A binder for this site on aldehyde-activating protein from Pseudomonadota faces a mixed chemical problem. Strands and a short helix present nonpolar side chains right beside charged and polar ones. Covering the first kind releases water and is usually favorable, while covering the second has a cost unless the binder supplies new partners.

The target sequence is: MNGTCLCGTVSLTTGAQKEIGACHCTYCRRWSGGPMLAVHCGPDVTISGQDRISVYQSSDWAERAFCSNCGSHLYYKLLSNGHYFVPAGIFDTTDFELVSQIYIDKKPPYYAFANQTRTMTEQEVIAAYGTPDATSQA

The binder is an antibody Fv, and its starting sequence is: VH: QITLKESGPTLVKPTQTLTLTCTFSGFSMFRIYLPYSWIRQPPGKALEWLASINTYDRKFYNPSLKSRLTVTKDTSKNQVVLTMTNMDPVDTATYYCARVDFLVMDYWGQGTLVTVSS VL: DIQMTQSPSSLSTSVGDRVTITCRASQDIKKRLAWYQQKPGKAPKLLIYDANLLESGVASRFSGSGSGTDFTFTISSLQPEDVATYFCQQSKSALFTFGQGTKLEIK

Backbone model:
């Protein structure tokens, strides 16, 4: 499946995916202006226009990238395994299902998704996946 | 659609090592990154969790059986493998594999009955 | 380890009756409890997660409630196809534990 930034300068290609998750952590809300609705793309993402991307290392374990021309947020990359998490809105397709929410204990009270999903708190993410840093910054 | 299938021997002698393979079918690489579990059920008895392996290959074992269990994952073959050493007749059970999603098992294989007898 | 205790161990009732099964955790698990249905000769099927949320495709006659240590599973009007063993499972810890099961039969 294919996606582009708002101005069209940067494009991404990855395998077909149908599931998206929401992250309510403070980092994702500050970066996205709301919860990050992300596709877990794994390590195999092809990027065109790489020289037009700005990369910000947001923690010891993660990078966040955006188009240097239009500011479109392109991905979160987990450094330990090279996995990309891409905002669902970057992709041309809308054939997605919201299936999960993490950091539900960090979700502010002013919104809620109508979707019934599985959820995890920060502590539960740590318990299930190891260090919160490896999985928490989607 | 996700499908899980357990395979391995149905008859094992006491003291032997059991090796069971769970094979998934589903057309998304993303699904192999989800956690998987092994659960067993002796005939007419309760479910007993054995082992799990998560997205980052972190392994969890039932504390009462930990010394006998090994779980591994082969992403190239869409497989999770359970090894259980020193089998005993009390280990006779149906063995299931299941996908774990946020600590619940939302898809289960049909199970395979393993009989341990001389 | 979080121990799960179910009651009753078996139950026989009539079609149309309300069925109630309880599950108690040895420690506070918040709402992290799942309920499974296992029909004879079949693998378990997830019915309810997070104590009270129905899994997709599960009939509305099934419900769950509770938090902390005490949980209840209810079938509002028993149907013939509901003959099964029902298990609770704590979903708080990655060291999963199940209740002993409740065998449901029709009189």
């Amino acid at each position: 499946m294919n996606g582009t930034c708002l101005c069209g300068t940067v494009s991404l290609t990855t395998g077909a995916q149908k599931e998206i998750g929401a992250c309510h952590c403070t980092y994702c809300r500050r970066w996205s202006g709301g919860p990050m609705l992300a596709v877990h793309c794994g390590p195999d993402v092809t990027i065109s226009g790489q020289d037009r991307i700005s990369v910000y290392q947001s923690s010891d374990w993660a990078e966040r990238a955006f188009c240097s021309n239009c500011g479109s947020h392109l991905y979160y990359k987990l450094l330990s395994n090279g996995h990309y998490f891409v905002p669902a809105g970057i992709f041309d397709t809308t054939d997605f299902e919201l299936v999960s929410q993490i950091y539900i204990d960090k979700k502010p009270p002013y919104y809620a998704f109508a979707n019934q999903t599985r959820t995890m708190t920060e502590q539960e993410v740590i318990a299930a996946y190891g260090t919160p840093d490896a999985t928490s910054q989607a | 659609q996700i499908t899980l299938k357990e395979s391995g021997p149905t008859l094992v002698k006491p003291t032997q090592t059991l090796t069971l393979t769970c094979t998934f079918s589903g057309f998304s690489m993303f699904r192999i990154y989800l956690p998987y579990s092994w659960i067993r059920q002796p005939p007419g008895k309760a479910l007993e969790w054995l082992a799990s392996i998560n997205t980052y290959d972190r392994k969890f074992y039932n504390p009462s059986l930990k010394s006998r269990l090994t779980v591994t994952k082969d992403t190239s073959k869409n497989q999770v493998v359970l090894t259980m050493t020193n089998m005993d007749p009390v280990d006779t059970a149906t063995y299931y594999c299941a996908r774990v999603d946020f600590l619940v098992m939302d898809y289960w294989g049909q199970g395979t009955l393993v009989t341990v007898s001389s | 380890d979080i121990q799960m205790t179910q009651s009753p161990s078996s139950l026989s009732t009539s079609v149309g009756d309300r069925v109630t099964i309880t599950c108690r955790a040895s420690q506070d698990i918040k709402k992290r409890l799942a309920w499974y249905q296992q029909k004879p000769g079949k693998a378990p099927k997830l019915l309810i997660y997070d104590a009270n949320l129905l899994e997709s495709g599960v009939a509305s006659r099934f419900s769950g409630s509770g938090s902390g240590t005490d949980f209840t599973f209810t079938i509002s009007s028993l149907q013939p196809e509901d003959v099964a063993t029902y298990f609770c499972q704590q979903s708080k810890s990655a060291l999963f534990t199940f209740g002993q099961g409740t065998k449901l039969e029709i009189k």

All structures and binding effects here are model predictions, so experiments could show something different. Numbering runs sequentially along each chain and follows no antibody scheme. Each mutant is made from, and compared with, the best design so far, called the working design.

The binder with heavy-chain F102L is predicted to be a weaker hit than the working design. In CDR-H3, F102 lies against target S100, I102, R118, T119 and M120, all on strands. Leucine is also nonpolar, but probably cannot cover this patch as a flat ring does. The mutant has no reliable structure, so this is an inference from the old contacts.

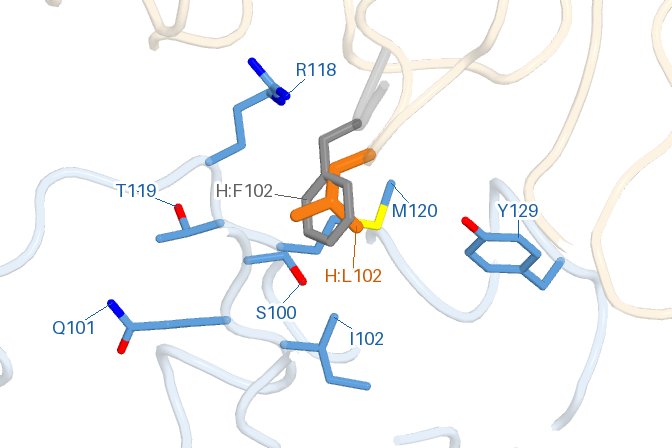
Heavy-chain F102L near target S100, I102, R118 and M120, with the old side chain gray, the new one orange and target residues blue. These views use one predicted model apiece and draw its polar contacts as dashes; the description keeps to bonds found in a majority of the models.

In the modelled complex, the light-chain R32E variant binds far less favorably than the working design. R32, in CDR-L1, forms a salt bridge with target E124 and hydrogen bonds to the backbone and side chain of target T119. The glutamate cannot be placed with confidence, but it would bring a negative charge toward another, and it cannot donate hydrogen bonds as arginine does.

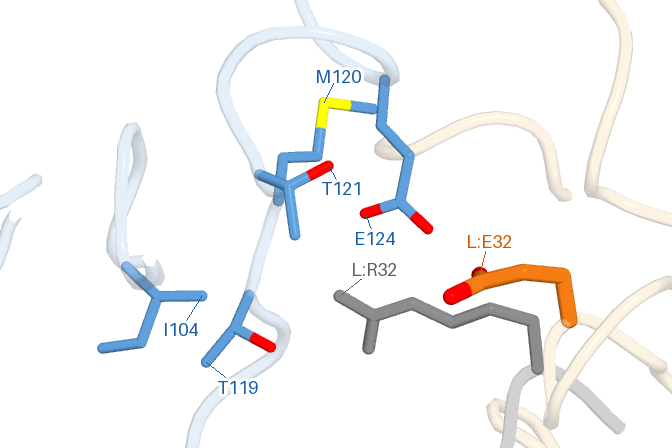
Light-chain R32E beside target T119, M120 and E124.

The mutant combining heavy-chain S28M with light-chain R32S looks like a large step backward in the prediction. Heavy-chain S28, in CDR-H1, hydrogen bonds to target Q17 before the edit, and the new arrangement is uncertain. A short, neutral serine at light-chain 32 cannot form the salt bridge to target E124. That is a plausible cause, though the two edits are not separated here.

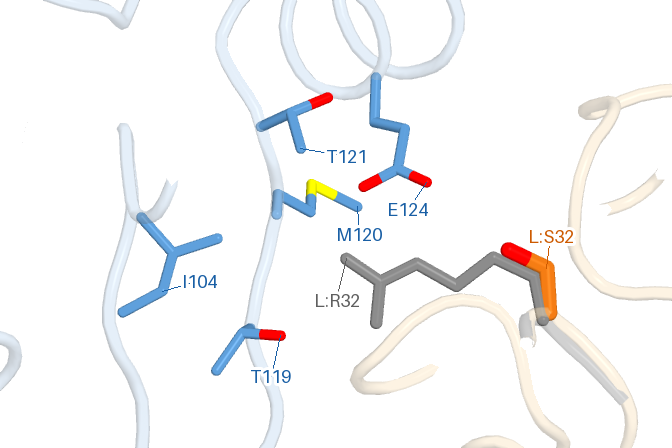
Light-chain R32S, laid onto the earlier design's pose, near target T119 and E124.

If the binder takes on heavy-chain S28I, its engagement with the target is expected to be preserved. The hydrogen bond to target Q17 gives way to packing against the same residue. Either contact seems to serve, or neither matters much, and the working design keeps its serine.

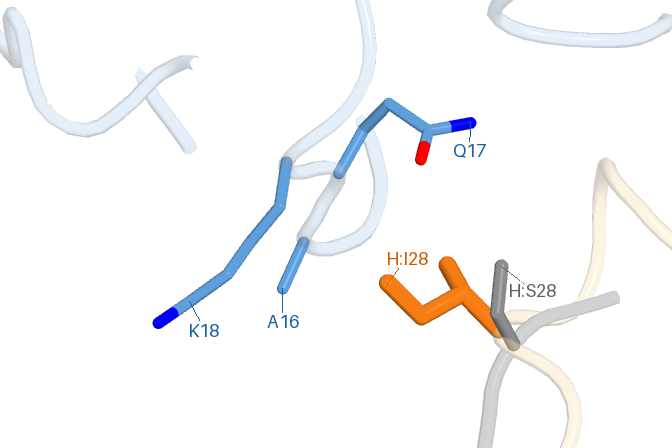
Heavy-chain S28I next to target A16, Q17 and K18.

With light-chain S93D, the binder is computed to be a comparable hit to the working design. Neither side chain at this CDR-L3 position keeps a lasting contact with the target, so the added charge presumably has little to act on. The edit is not kept.

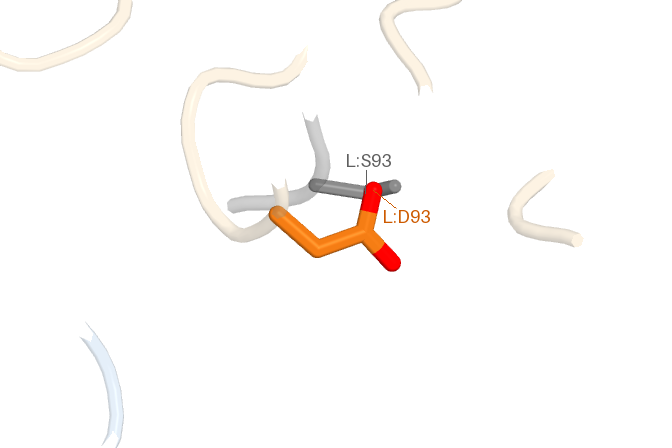
Light-chain S93D, with no target residue close enough to draw.

The heavy-chain F30E/F60W variant binds less favorably in the model. F30, in CDR-H1, rests against target H40, while F60, in CDR-H2, only grazes target A127 and A128. Glutamate may give up useful packing on the histidine, or tryptophan may crowd the helix. Without a dependable structure or either edit alone, the blame cannot be assigned.

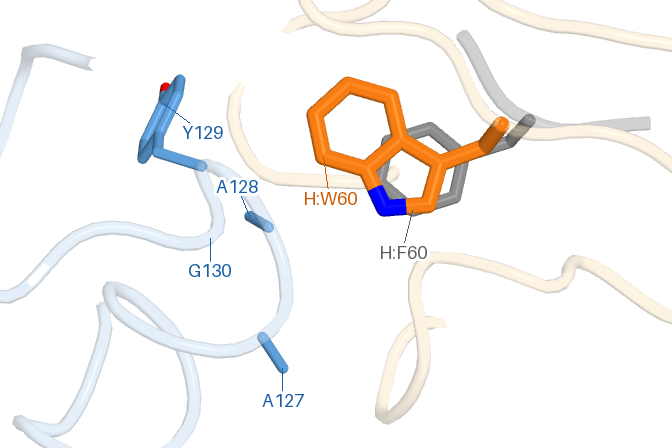
Heavy-chain F60W near target A127, A128 and Y129.

Honestly, the heavy-chain F30E/F102L mutant looks like a major setback for predicted binding. It has no trustworthy pose, but it removes both the ring on target H40 and the ring on the strand patch. Because it fares worse than F102L alone, F30E appears to carry a cost in this setting, perhaps because nothing replaces its packing.

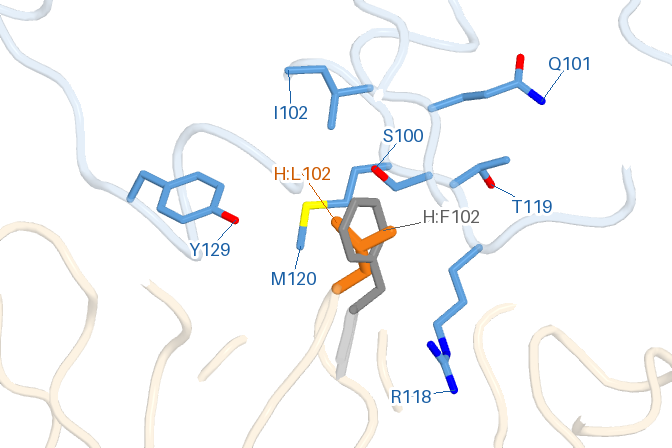
Heavy-chain F102L among target S100, I102, R118 and M120.

With heavy-chain F30E/F102N, engagement is expected to be severely impaired. The same rings are lost, and again the new geometry is unresolved. Asparagine is small and polar, so it is probably a poor partner for target I102 and M120, whose side chains offer its amide little in return for the water it sheds.

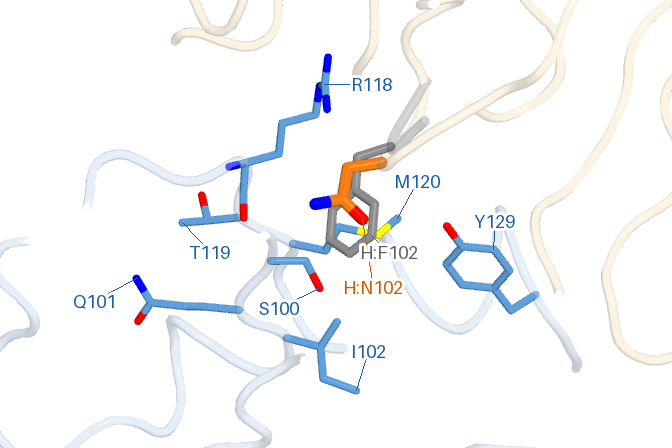
Heavy-chain F102N facing target I102, R118, T119 and M120.

The binder with light-chain Y49K/L53I is predicted to be about as good a hit as the working design. Framework Y49 hydrogen bonds to target Q116 and lies along target Q116, T117 and R118, and L53 in CDR-L2 also touches that glutamine. Afterward, the isoleucine makes no steady contact, and the lysine sits against target R118, a like charge.

Nearby, light-chain D50 gains a salt bridge to that arginine, and heavy-chain N54 gains a hydrogen bond to the backbone of target Y129. Heavy-chain D101 loses its packing and backbone hydrogen bond with target R118, and heavy-chain S28 lets go of target Q17. Gains and losses may simply cancel, and the starting design remains the working design.

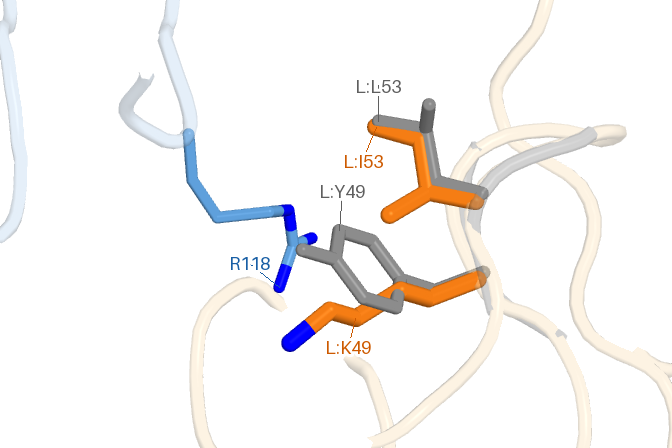
Light-chain Y49K/L53I near target R118, with the old binder laid onto the new pose.

In the computed complex, the heavy-chain P35M variant binds far more favorably than the working design. Proline at this CDR-H1 position scarcely reaches target Y129, whereas methionine packs against both A128 and Y129 on the target helix. A long, flexible, nonpolar side chain plausibly fills space that proline leaves open.

The surroundings shift too. Heavy-chain F30 gains a backbone hydrogen bond to target H40 and packing on target G42 and P43. Heavy-chain Y33, Y56 and D101 lose their packing on target H83, L78 and R118, respectively. Some of the benefit may therefore come from a reseated loop. P35M is carried forward into the working design.

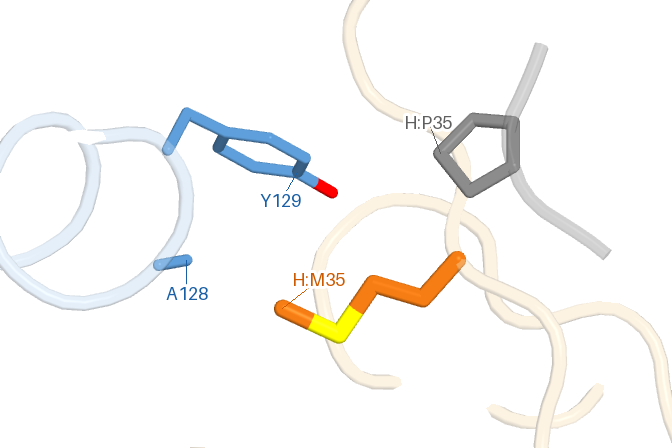
Heavy-chain P35M beside target A128 and Y129.

The heavy-chain Y33P/F60M mutant, as modelled, looks like a long step backward. In the working design, Y33 of CDR-H1 nestles among target I102, M120, V125 and Y129, spanning strands and helix. Proline retains only the packing and backbone hydrogen bond with target Y129, and methionine at 60 loses the contact with target A128. New packing by heavy-chain R58 and D101 evidently does not compensate. The missing tyrosine ring is the likelier cause, but it is not isolated.

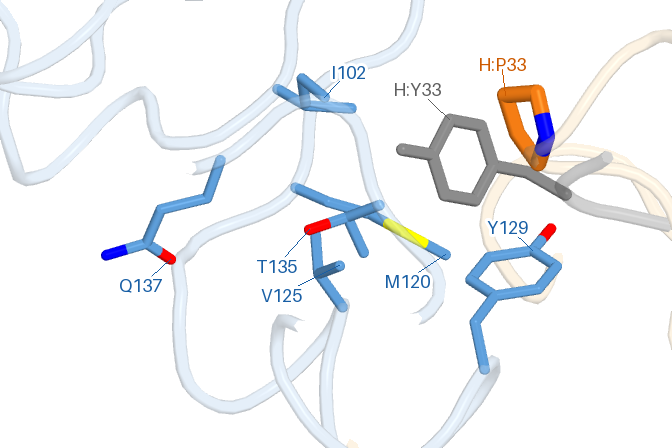
Heavy-chain Y33P near target I102, M120, V125 and Y129.

If the binder takes on heavy-chain F102W, its predicted engagement is badly impaired. Tryptophan keeps all of phenylalanine's partners and adds target Q101. Elsewhere, however, heavy-chain D106 loses its salt bridge with target R118, and heavy-chain F30 and Y33 lose their packing on target H40 and M120. The larger ring may be pushing its neighbors out of place. Taken with leucine, this suggests a site that selects for size and shape.

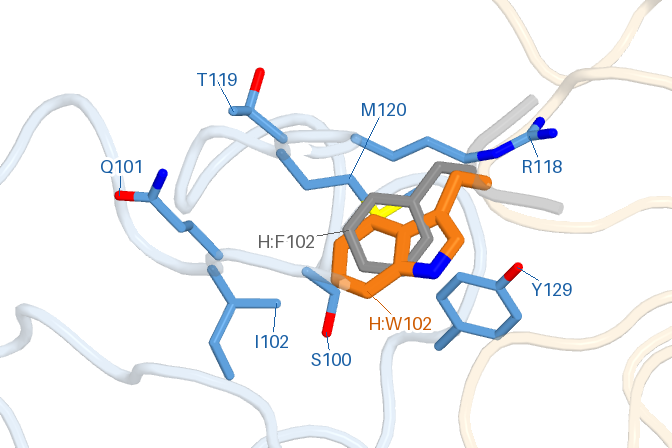
Heavy-chain F102W against target S100, Q101, I102, R118 and M120.

The binder with light-chain R32H/Y49L is computed to be a much weaker hit. No reliable structure emerges, so we reason from what is removed: arginine's bonds to target T119 and E124, and tyrosine's hydrogen bond to target Q116. Histidine is shorter than arginine and mostly neutral, and leucine has no hydroxyl. Either change could contribute.

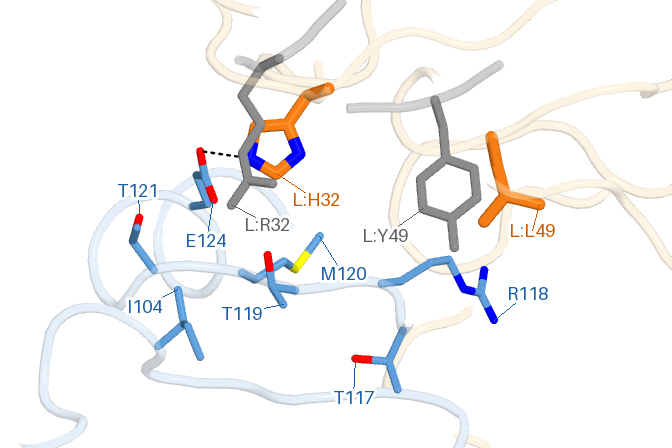
Light-chain R32H/Y49L near target T117, R118, T119 and E124.

In the modelled complex, light-chain R32H alone binds far less favorably than the working design. Histidine still touches target E124 and hydrogen bonds to it, but the salt bridge and the bonds to target T119 disappear. Heavy-chain N54 also slips off target Y129, while heavy-chain Y56 picks up target L78. This edit is enough for a large loss without Y49L, which suggests that the position needs arginine's charge and reach.

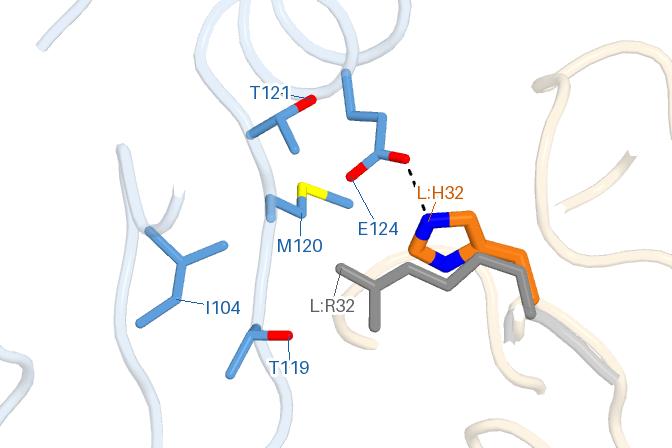
Light-chain R32H beside target T119, T121 and E124.

The mutant pairing heavy-chain Y33L with light-chain L53I looks like a big step backward in predicted binding. Leucine at 33 keeps target I102 and Y129 but misses M120 and V125. Light-chain I53 only brushes target Q116, and light-chain Y49 and L54 lose their hydrogen bonds to it, although heavy-chain I32 gains a backbone bond to target H40. L53I is tolerated in the earlier pairing with Y49K, so suspicion falls on Y33L, without proof.

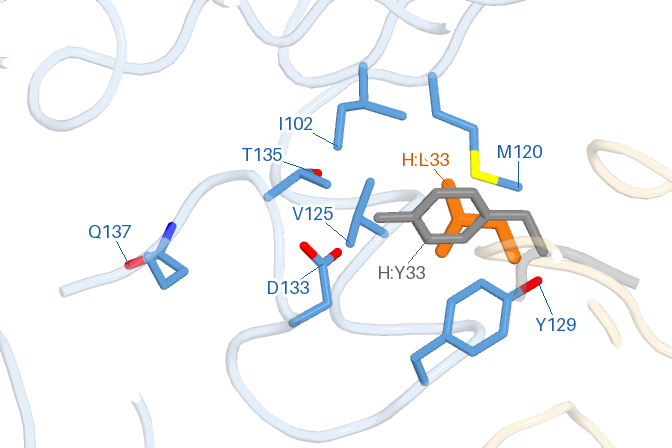
Heavy-chain Y33L among target I102, M120, V125 and Y129.

With heavy-chain I32S/Y56K, engagement is expected to stay about the same. Position 32 in CDR-H1 trades packing on target F85 for a hydrogen bond to target H40. Position 56 in CDR-H2 keeps target A134 and loses T135. These look like modest exchanges at adaptable positions, and neither is carried forward.

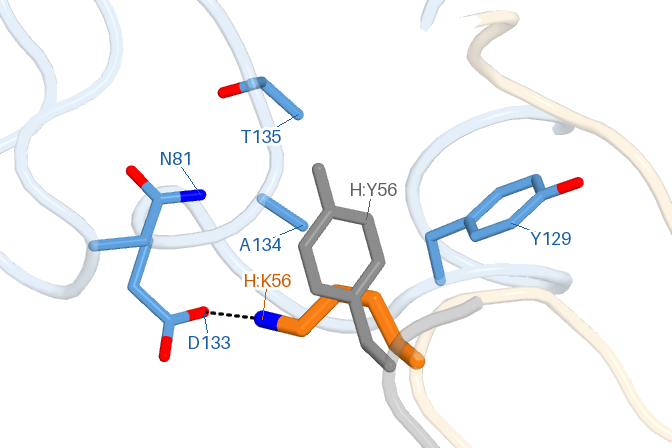
Heavy-chain Y56K near target Y129, A134 and T135.

The binder with heavy-chain F30E/I32P is predicted to be a stronger hit than the working design. F30 lies against target H40, G42, P43 and H83, whereas glutamate only skims H40 and H83. Proline at 32 keeps isoleucine's contact with target F85 and adds H40. It may take over the histidine packing and stiffen the loop, which would explain why F30E fares differently here than in earlier pairings. The contacts alone do not account for the gain, and neither edit is tested singly. Both are kept.

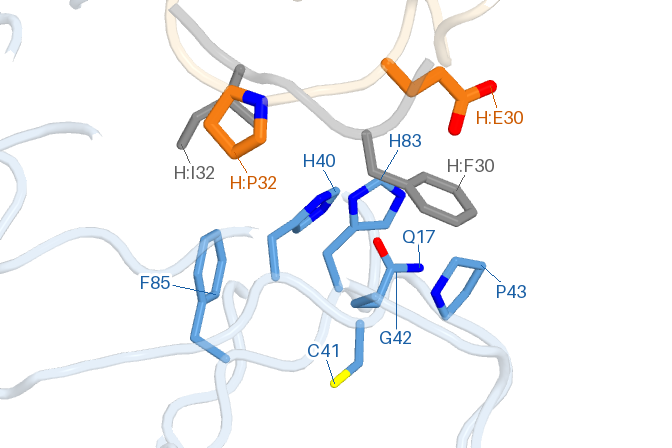
Heavy-chain F30E/I32P near target H40, G42, P43, H83 and F85.

The best design overall carries heavy-chain F30E/I32P/P35M and is predicted to bind far better than the start, with a confidently modelled interface.

Its sequence is: VH: QITLKESGPTLVKPTQTLTLTCTFSGFSMERPYLMYSWIRQPPGKALEWLASINTYDRKFYNPSLKSRLTVTKDTSKNQVVLTMTNMDPVDTATYYCARVDFLVMDYWGQGTLVTVSS VL: DIQMTQSPSSLSTSVGDRVTITCRASQDIKKRLAWYQQKPGKAPKLLIYDANLLESGVASRFSGSGSGTDFTFTISSLQPEDVATYFCQQSKSALFTFGQGTKLEIK

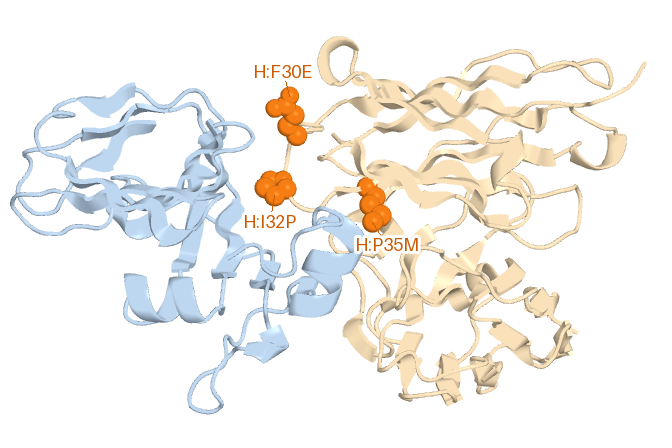
The whole final complex, with the target pale blue, the binder pale orange and the side chains of heavy-chain F30E/I32P/P35M as orange spheres.

The predictions favor a closely fitted nonpolar center. Heavy-chain 102 does best as phenylalanine over target I102 and M120. Heavy-chain 33 appears to want a ring that reaches from those strands to the helix, and heavy-chain 35 a long nonpolar side chain, here methionine, against target A128 and Y129. Some CDR-H1 residue should probably cover target H40, as heavy-chain P32 does in company with E30.

Around that center, the predictions favor complementary charge, above all arginine at light-chain 32 for target T119 and E124. In the final model, heavy-chain D101 and D106 and light-chain E55 pair with target R118, and heavy-chain R31 with target E19, though no mutant tests these binder residues. Heavy-chain 28 and light-chain 93 leave some room for variation. The changes to avoid are shrinking or enlarging heavy-chain F102, trimming heavy-chain Y33, and replacing light-chain R32 with a shorter, neutral or acidic side chain.